# A minibinder against a grass RNA-polymerase-subunit kinase

The binder covered a patch of the [RNA-polymerase]-subunit kinase from Poaceae made up of a helix, the strands beside it and the surrounding loops. All structures and outcomes were computed rather than measured, so each statement about binding is a prediction from a modelled interface.

Target sequence: MPTAIRKRPAAGQEPRVHGGKKPRYAFGSITDYEKLEVLGEGTYGEVFKARDRRTGKKVAVKWVRGNGAGGHGPPDISAITREAGCLGACRGHESIIEILDVATDAETGDVFLVMELVADGRTLRESLWRPVSEDVTRVMMEQLLDAAKKIHGAGIIHRDFKPENVMVGFFGGLKVGDFGSAIRAKPARVPYEECCVGTLIYTSPEQLEGNRY

Starting binder, 69 residues: MSLLEQALEEASEMGLDENKDAIREIDGEKSIKTEEELEELIERYSDKPNNEAGYWFLKVVFAVLRRQR

Predicted starting complex, target first:
Amino acid sequence: MPTAIRKRPAAGQEPRVHGGKKPRYAFGSITDYEKLEVLGEGTYGEVFKARDRRTGKKVAVKWVRGNGAGGHGPPDISAITREAGCLGACRGHESIIEILDVATDAETGDVFLVMELVADGRTLRESLWRPVSEDVTRVMMEQLLDAAKKIHGAGIIHRDFKPENVMVGFFGGLKVGDFGSAIRAKPARVPYEECCVGTLIYTSPEQLEGNRY
Amino acid sequence: MSLLEQALEEASEMGLDENKDAIREIDGEKSIKTEEELEELIERYSDKPNNEAGYWFLKVVFAVLRRQR
């Protein structure tokens, strides 16, 4: 016999009890994340590896630098909105980094994008320090082109599609990130193969391996 | 331009309909929802992953409102 269970209110049926603060900060507070190590820096700010304190899982966290000297000004909200929105629109693709959370530091007002951590956090640029075969190159290009199709299908042009913005998984799977330069797609455009894949395809074996001798 | 207006303008320019959930419109006049209203929206959508276009944008708006406190 089922016992009476306190009904959870549906929207509009029972007023929400306002008897104290809800733990909403647990989903959007940077204190839920333990910083482990810096993965990279740029004009955008900083990306670091962190541990989600609630699950124990590791994530990548991007701090978006403010516009003032030394990053002290207000956060670049346009860049944050663009990146979070683009990542959100592209969710569910195996070759595109997934956004997990938007978190804040309540003391500083800083805003952070929390994203999946791909393997050890290394980029394709960092992984191209030695030559790869034509077959491996083809598989990589196929993944990048499939990601570009998803991005284009969402009405987005990434505009910064380069090895530094592609993460490499443990088994060589690629994931595209960094939508900070993205724009809304317009009728006139450059084929993705020429602006992004062409750089990777036309890289000589010497460039891929540094300098072969 | 306020941080919230910047976020709304960027979402609109990107063609991401996420900004619509952050806006109240009364008699043709648009205003930004309050922090409490946004928290309620985010909570309601937390059980509907990826089927609410504005979810991630709402989290950005929420973050901006908390900064302004």

Binder helices 1 and 4 lay against the target helix running from Ile77 to Ala89. From helix 1, Leu3 met target Pro74 and Ile77, and Glu10 formed a salt bridge with target Arg82. From helix 4, Trp56 lay between the target helix and the segment from Ile99 to Val102. Each mutant was built from and compared with the reference, the best design up to that point.

## Helices 1 and 4 along the target helix

The first mutant combined p.Glu10Gln and p.Met14Phe in helix 1 and ranked about level with the starting design. Binder Glu10 and Met14 had both contacted target Arg82, and glutamine lacks the charge needed for the salt bridge. The mutant could not be placed reliably on the target, so its new contacts were unknown.

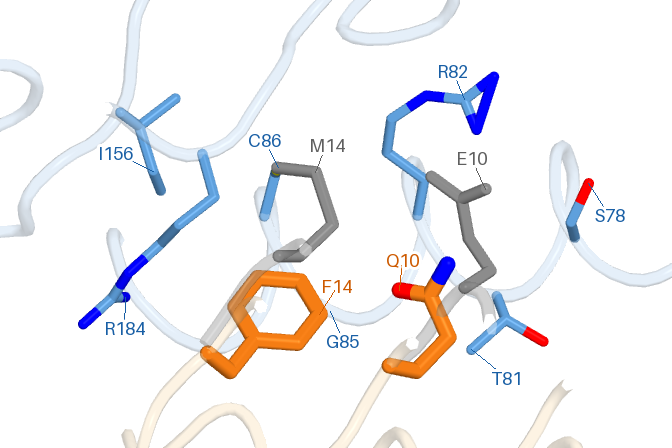
Binder p.Glu10Gln and p.Met14Phe are shown near target Ser78, Arg82 and Arg184, with old side chains gray, new ones orange and target residues blue. The close-ups each come from a single predicted structure, whose polar contacts are dashed; only those that persist from model to model count as bonds in the text.

With p.Gln6His, p.Glu40Asp and p.Val60Tyr, the design ranked worse. Binder Gln6 had only grazed target Ser78 and Glu40 had no stable partner, whereas Val60 in helix 4 rested against target Ile80. Tyrosine may have been too large there, although an uncertain pose and simultaneous mutations left the cause open.

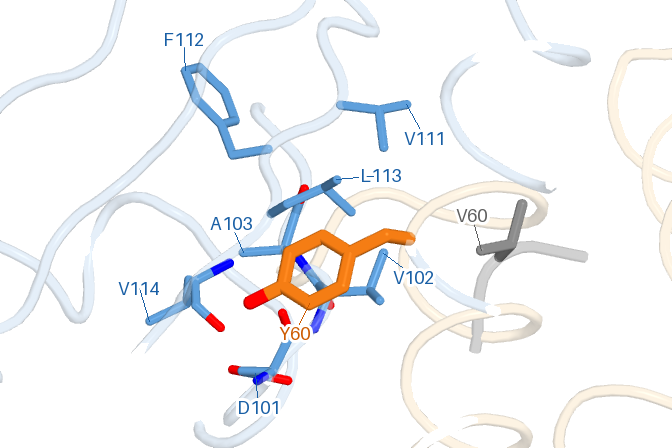
Binder p.Val60Tyr is laid onto the reference pose, beside target Val102, Val111 and Leu113.

On its own, p.Gln6Met left predicted affinity essentially unchanged. The methionine brushed target Ile77 as well as Ser78, suggesting that this helix 1 position was too peripheral to bury much of a hydrophobic side chain.

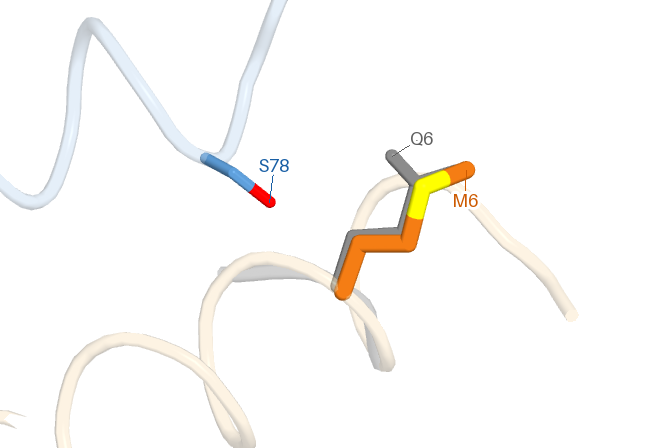
Binder p.Gln6Met is shown with target Ser78.

The helix 4 pair p.Val60Ala and p.Arg67Ser was predicted to bind more tightly and became the reference. Binder Ala60 kept target Ile80 and added Thr81. Ser67 gave up the arginine's hydrogen bonds to the target backbone at Thr108 and Gly109, and sat against Pro74 and Gly109. The binder shifted, bringing its Gln68 onto target Pro74 while its Met14 and Leu16 left target Ile183 and Gly85, respectively. Smaller side chains plausibly let the helix seat better, but neither mutation was tested alone.

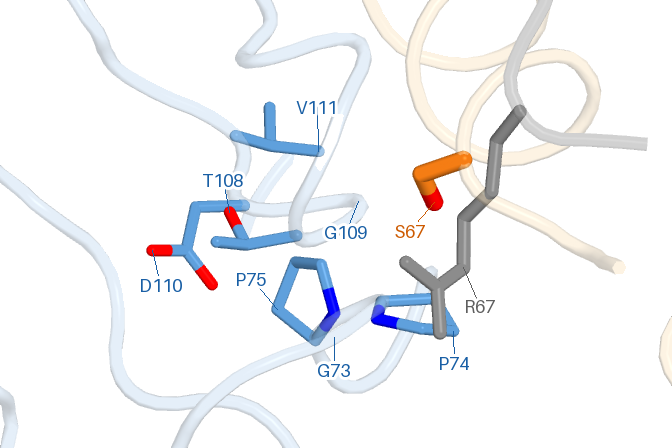
Binder p.Arg67Ser is shown among target Pro74, Pro75, Thr108 and Gly109.

## The rim and centre of the interface

Adding p.Met14Phe, p.Glu52Pro and p.Phe62Tyr made no appreciable difference to the ranking. Binder Phe14 lay against target Cys86, Ile156 and Arg184, without the backbone hydrogen bond that Met14 had made to Arg184. In helix 4, Pro52 lost the glutamate's salt bridge to target Arg91, and Tyr62 retained target Phe27. New contacts from binder Leu4 to target Ile77 and binder Glu39 to target Tyr25 may have offset the losses. The reference was retained.

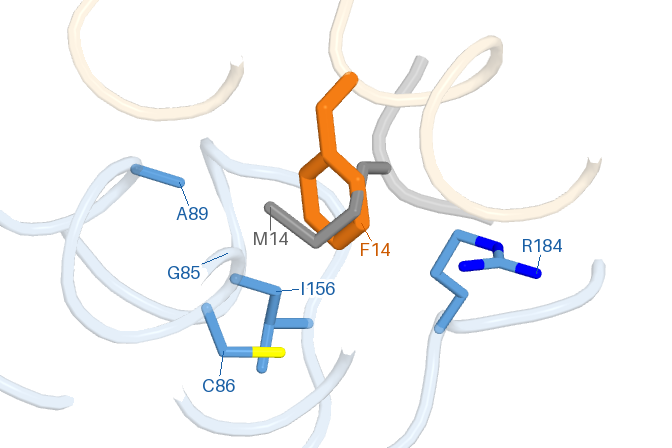
Binder p.Met14Phe is shown near target Cys86, Ile156 and Arg184, with the old binder laid onto the new pose.

The mutant carrying p.Asp47Tyr and p.Val61Thr also ranked alongside the reference and was not kept. Binder position 47, in helix 3, made no lasting contact with either side chain. In helix 4, Val61 had leaned on target Ile77, while threonine only skimmed Ile77 and Thr81, apparently at little cost.

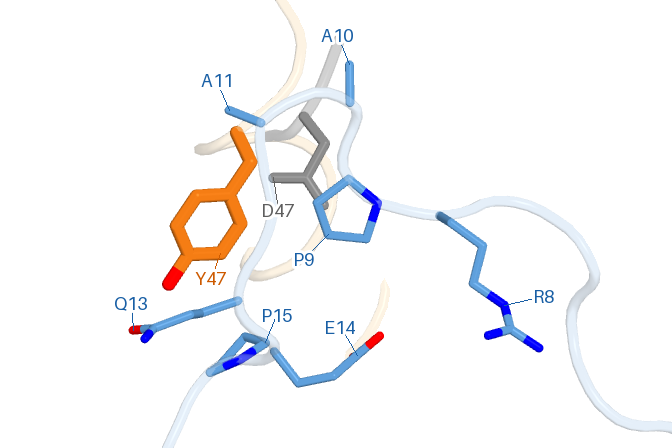
Binder p.Asp47Tyr is shown with target residues including Arg8, Pro9 and Glu14.

Together, p.Glu10Gln, p.Ala60Thr and p.Val64Ile were expected to reduce affinity. They removed the binder's charge opposite target Arg82 and enlarged the side chains facing target Ile80 and Thr81 (position 60) and Ile77 (position 64). Lost charge pairing or crowding could have contributed, but no dependable pose was available to distinguish them.

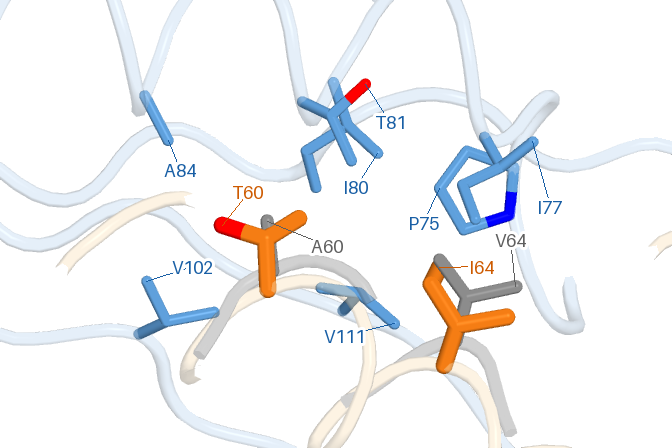
Binder p.Ala60Thr and p.Val64Ile are shown with target Ile77, Ile80 and Thr81.

## The target-facing side of helix 1

The modelled interface improved with p.Leu3Glu, p.Ala7Phe and p.Met14Tyr, and all three were carried forward. Binder Ala7 had scarcely reached target Ile77, whereas the phenylalanine ring covered Ile77, Ser78 and Thr81. In the shifted pose, binder position 3 moved from target Ile77 to Asp76 despite the like charges, Tyr14 met target Lys186, and binder Val61 gained target Thr81. Burial of the Phe7 ring was a plausible source of the gain, though it was not isolated.

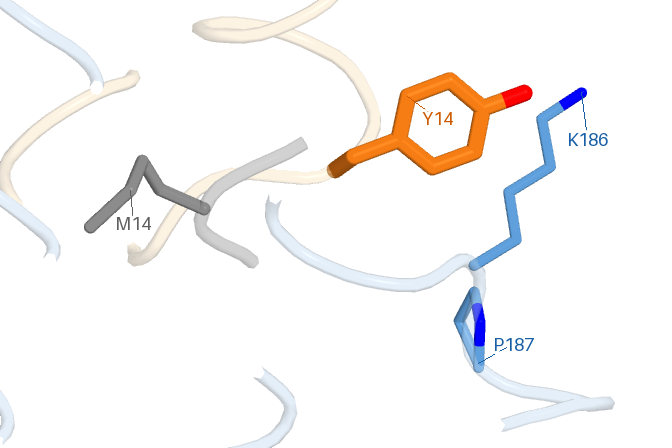
Binder p.Met14Tyr is shown beside target Lys186 and Pro187, with the old binder laid onto the new pose.

The reversion p.Tyr14Met ranked better still and became the reference. Methionine lay against target Arg184 instead of Lys186, perhaps because its flexible chain fitted this loop more easily than a rigid ring. The preceding gain therefore probably arose at binder position 3, position 7 or both.

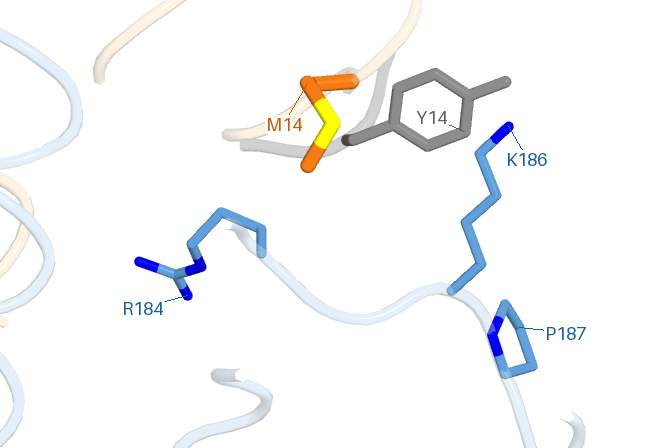
Binder p.Tyr14Met is shown with target Arg184, Lys186 and Pro187.

## Helix 4 and the loops near its end

The single mutation p.Ser67Leu was predicted to weaken binding greatly. Leucine kept target Pro74 and Gly109 and added Thr104, but neighbouring binder Gln68 lost its contact with Pro74. The larger side chain may have wedged the helix end away from these loops, outweighing the contact it added.

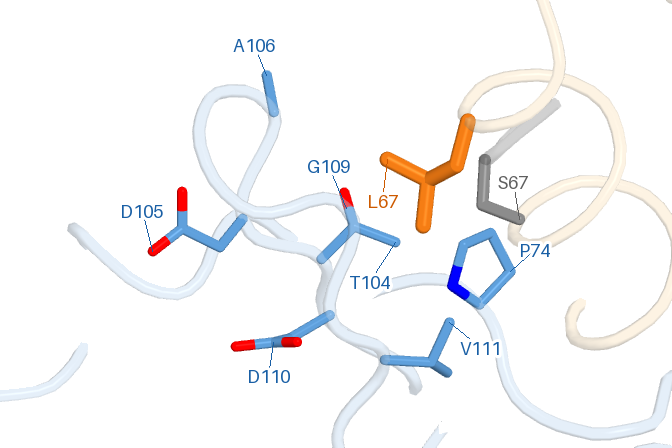
Binder p.Ser67Leu is shown among target Pro74, Thr104 and Gly109.

Combining p.Ala60Thr with p.Ser67Arg gave a mutant that ranked far worse. Bulk returned where binder Ala60 had met target Thr81 and Ser67 had met target Pro74 and Gly109. No trustworthy pose emerged, but the result agreed with the earlier gain from shrinking both positions.

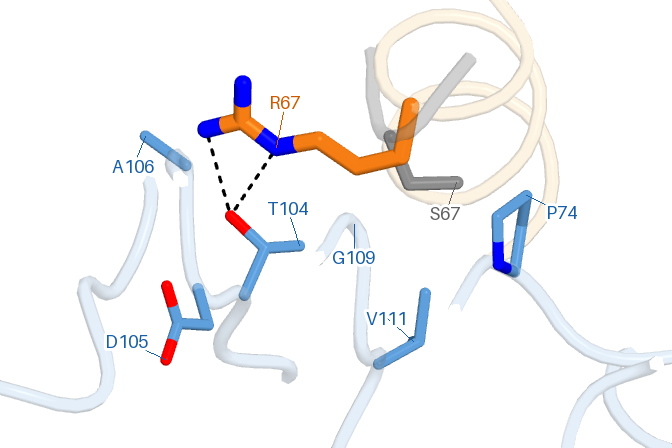
Binder p.Ser67Arg is shown with target Pro74, Thr104, Gly109 and Val111.

For p.Phe57Ile, p.Ala60Phe and p.Arg66Tyr, the modelled interface deteriorated sharply. Binder Phe57 and Ala60 had shared target Thr81, and Arg66 had lain against target Phe27. A ring at position 60 could have obstructed the approach of helix 4, although the mutant's placement was unresolved and the other mutations may also have mattered.

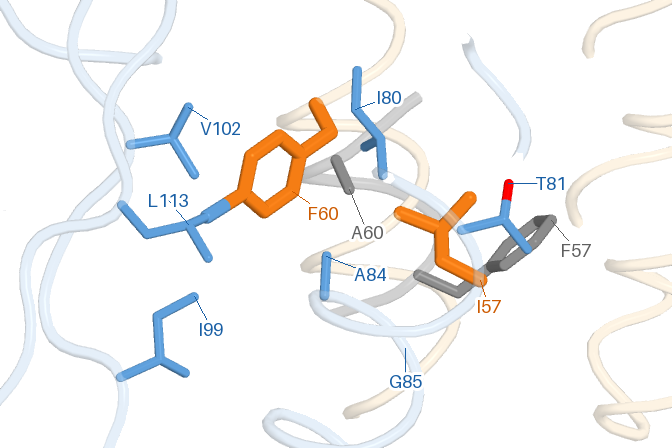
Binder p.Phe57Ile and p.Ala60Phe are shown near target Ile80, Thr81 and Ala84.

## Polar and aromatic contacts around the target helix

The pair p.Glu10Gln and p.Lys30Pro was predicted to bind more weakly. Binder Gln10 preserved the hydrogen bond to target Ser78 but lost the salt bridge to Arg82. This suggested a role for the charge, although the first mutant had lost it without a net penalty. Pro30 had no stable target contact, but proline lacks a backbone amide hydrogen and could have disturbed binder strand 2.

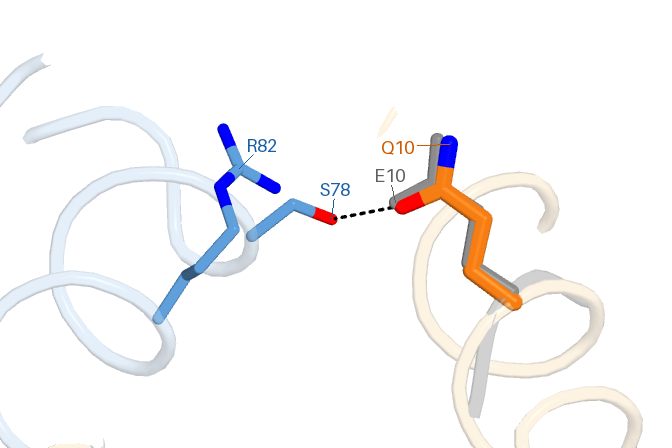
Binder p.Glu10Gln is shown with target Ser78 and Arg82.

A mutant bearing p.Trp56Ala, p.Val61Gln and p.Ser67Phe ranked far below the reference. It removed the binder indole that spanned target Ala84, Gly88, Arg91 and Ile99 through Val102, put a polar group opposite target Thr81, and added bulk near target Pro74. Any of these could have been costly, and the pose was too uncertain to apportion the loss.

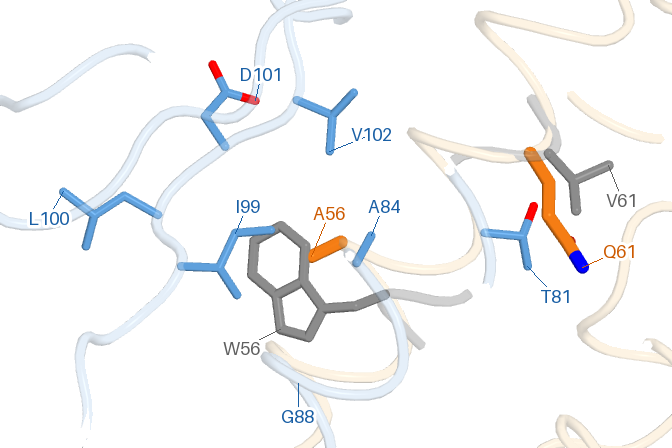
Binder p.Trp56Ala and p.Val61Gln are shown with target Thr81, Ala84, Ile99 and Val102.

Introducing p.Val64Tyr had little effect on expected affinity, and valine was retained. The tyrosine kept target Ile77 and also reached Ile80. Binder Glu3 exchanged its hydrogen bond to target Asn67 for bonds to Ser78 and the Ile77 backbone, while binder Glu10 lost its links to target Ser78 and Arg82. These changes appeared to cancel.

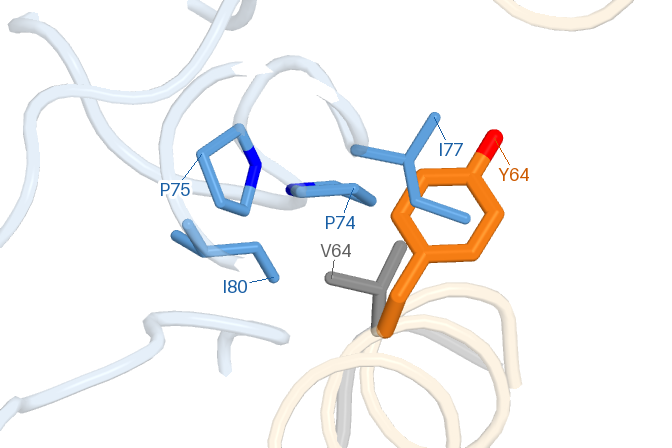
Binder p.Val64Tyr is shown beside target Pro74, Pro75, Ile77 and Ile80.

The mutations p.Glu3Leu and p.Lys30Pro were expected to reduce affinity substantially. Binder Glu3 had hydrogen-bonded to target Asn67 and touched Asp76, whereas neither Leu3 nor Pro30 held a contact. As the binder moved, its Phe7 and Glu10 left target Ser78 and its Met14 left target Arg184, although its Ala60 and Val64 gained target Ile80. Glu3 may have helped position helix 1, but the proline again confounded the comparison.

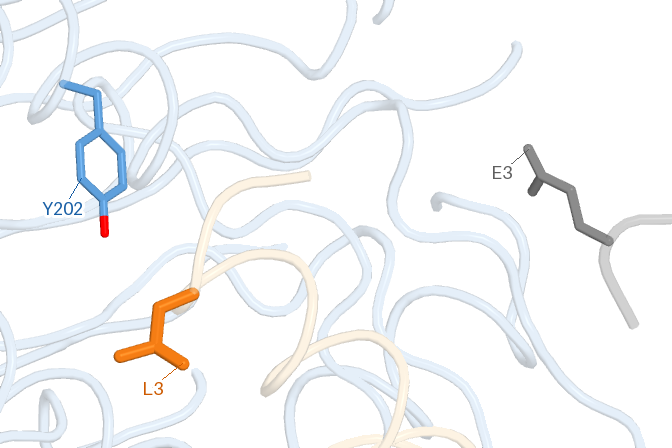
Binder p.Glu3Leu is shown with target Tyr202, with the old binder laid onto the new pose.

With p.Phe57His alone, the design ranked far worse. Histidine still met target Thr81, and the only contact lost was between binder Glu3 and target Asp76, which hardly explained so large a drop. The smaller, more polar ring may have been harder to bury against the target helix.

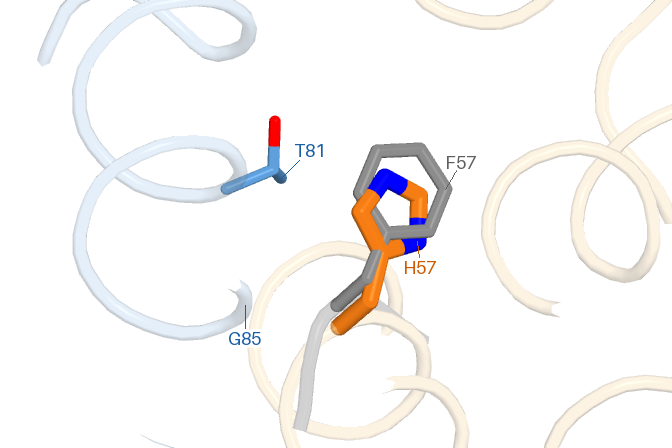
Binder p.Phe57His is shown with target Thr81 and Gly85.

The substitutions p.Trp56Phe and p.Arg66Lys caused the modelled interface to deteriorate. Binder Phe56 kept target Ala84, Arg91, Ile99 and Leu100 but no longer reached Gly88, Asp101 or Val102, and Lys66 lost target Phe27. New contacts from binder Lys59, Ala60 and Ala63 to target Val102, Ile80 and Val111, respectively, evidently did not compensate. Both mutations preserved chemical class, so size and shape probably mattered at one or both sites.

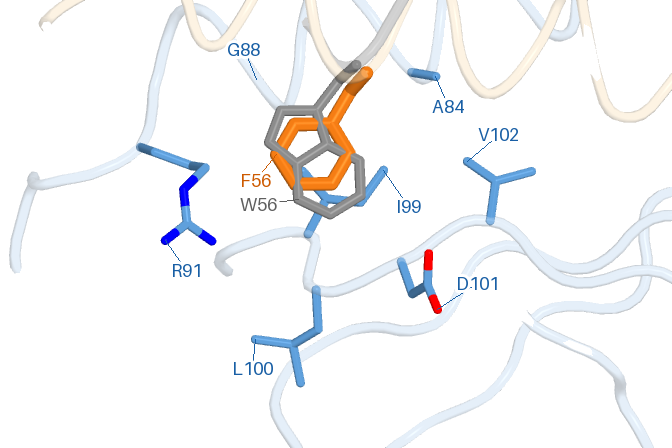
Binder p.Trp56Phe is shown among target Ala84, Gly88, Arg91 and Ile99 through Val102.

## The interface as a whole

The best design was the reference obtained after p.Tyr14Met. It differed from the start by p.Leu3Glu, p.Ala7Phe, p.Val60Ala and p.Arg67Ser, ranked far better than the start, and had a confidently predicted interface.

Final binder: MSELEQFLEEASEMGLDENKDAIREIDGEKSIKTEEELEELIERYSDKPNNEAGYWFLKAVFAVLRSQR

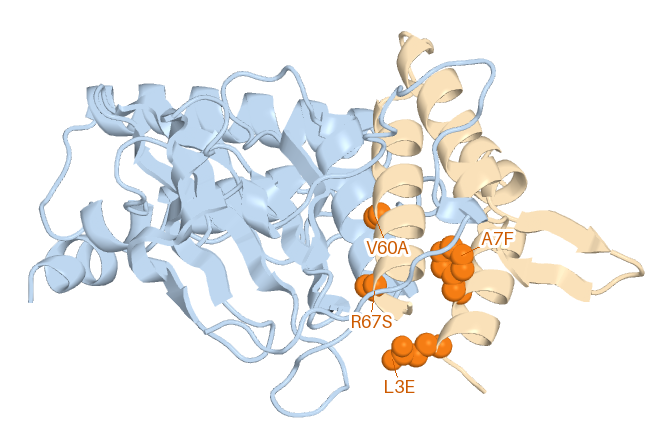
The final complex is shown with the target pale blue, the binder pale orange and side chains that differ from the start as orange spheres.

The predictions favored a binder whose helix 4 combined large aromatic side chains with small ones: Trp56 between the target's helix and strand, Phe57 and Ala60 against target Thr81, and Ser67 beside target Pro74 and Gly109. Single mutations supported Phe57 and Ser67, whereas the evidence for Trp56 and Ala60 came from combinations. On binder helix 1, they favored methionine over tyrosine at position 14 and, less directly, Phe7 across the target helix, Glu3 near target Asn67 and Glu10 opposite target Arg82.

Binder positions 6, 47 and 64 each accepted a substitution without predicted benefit. The models disfavored histidine at 57 and leucine at 67 and, in combined mutants, added bulk at 60 or 67, a smaller residue at 56 and proline in strand 2.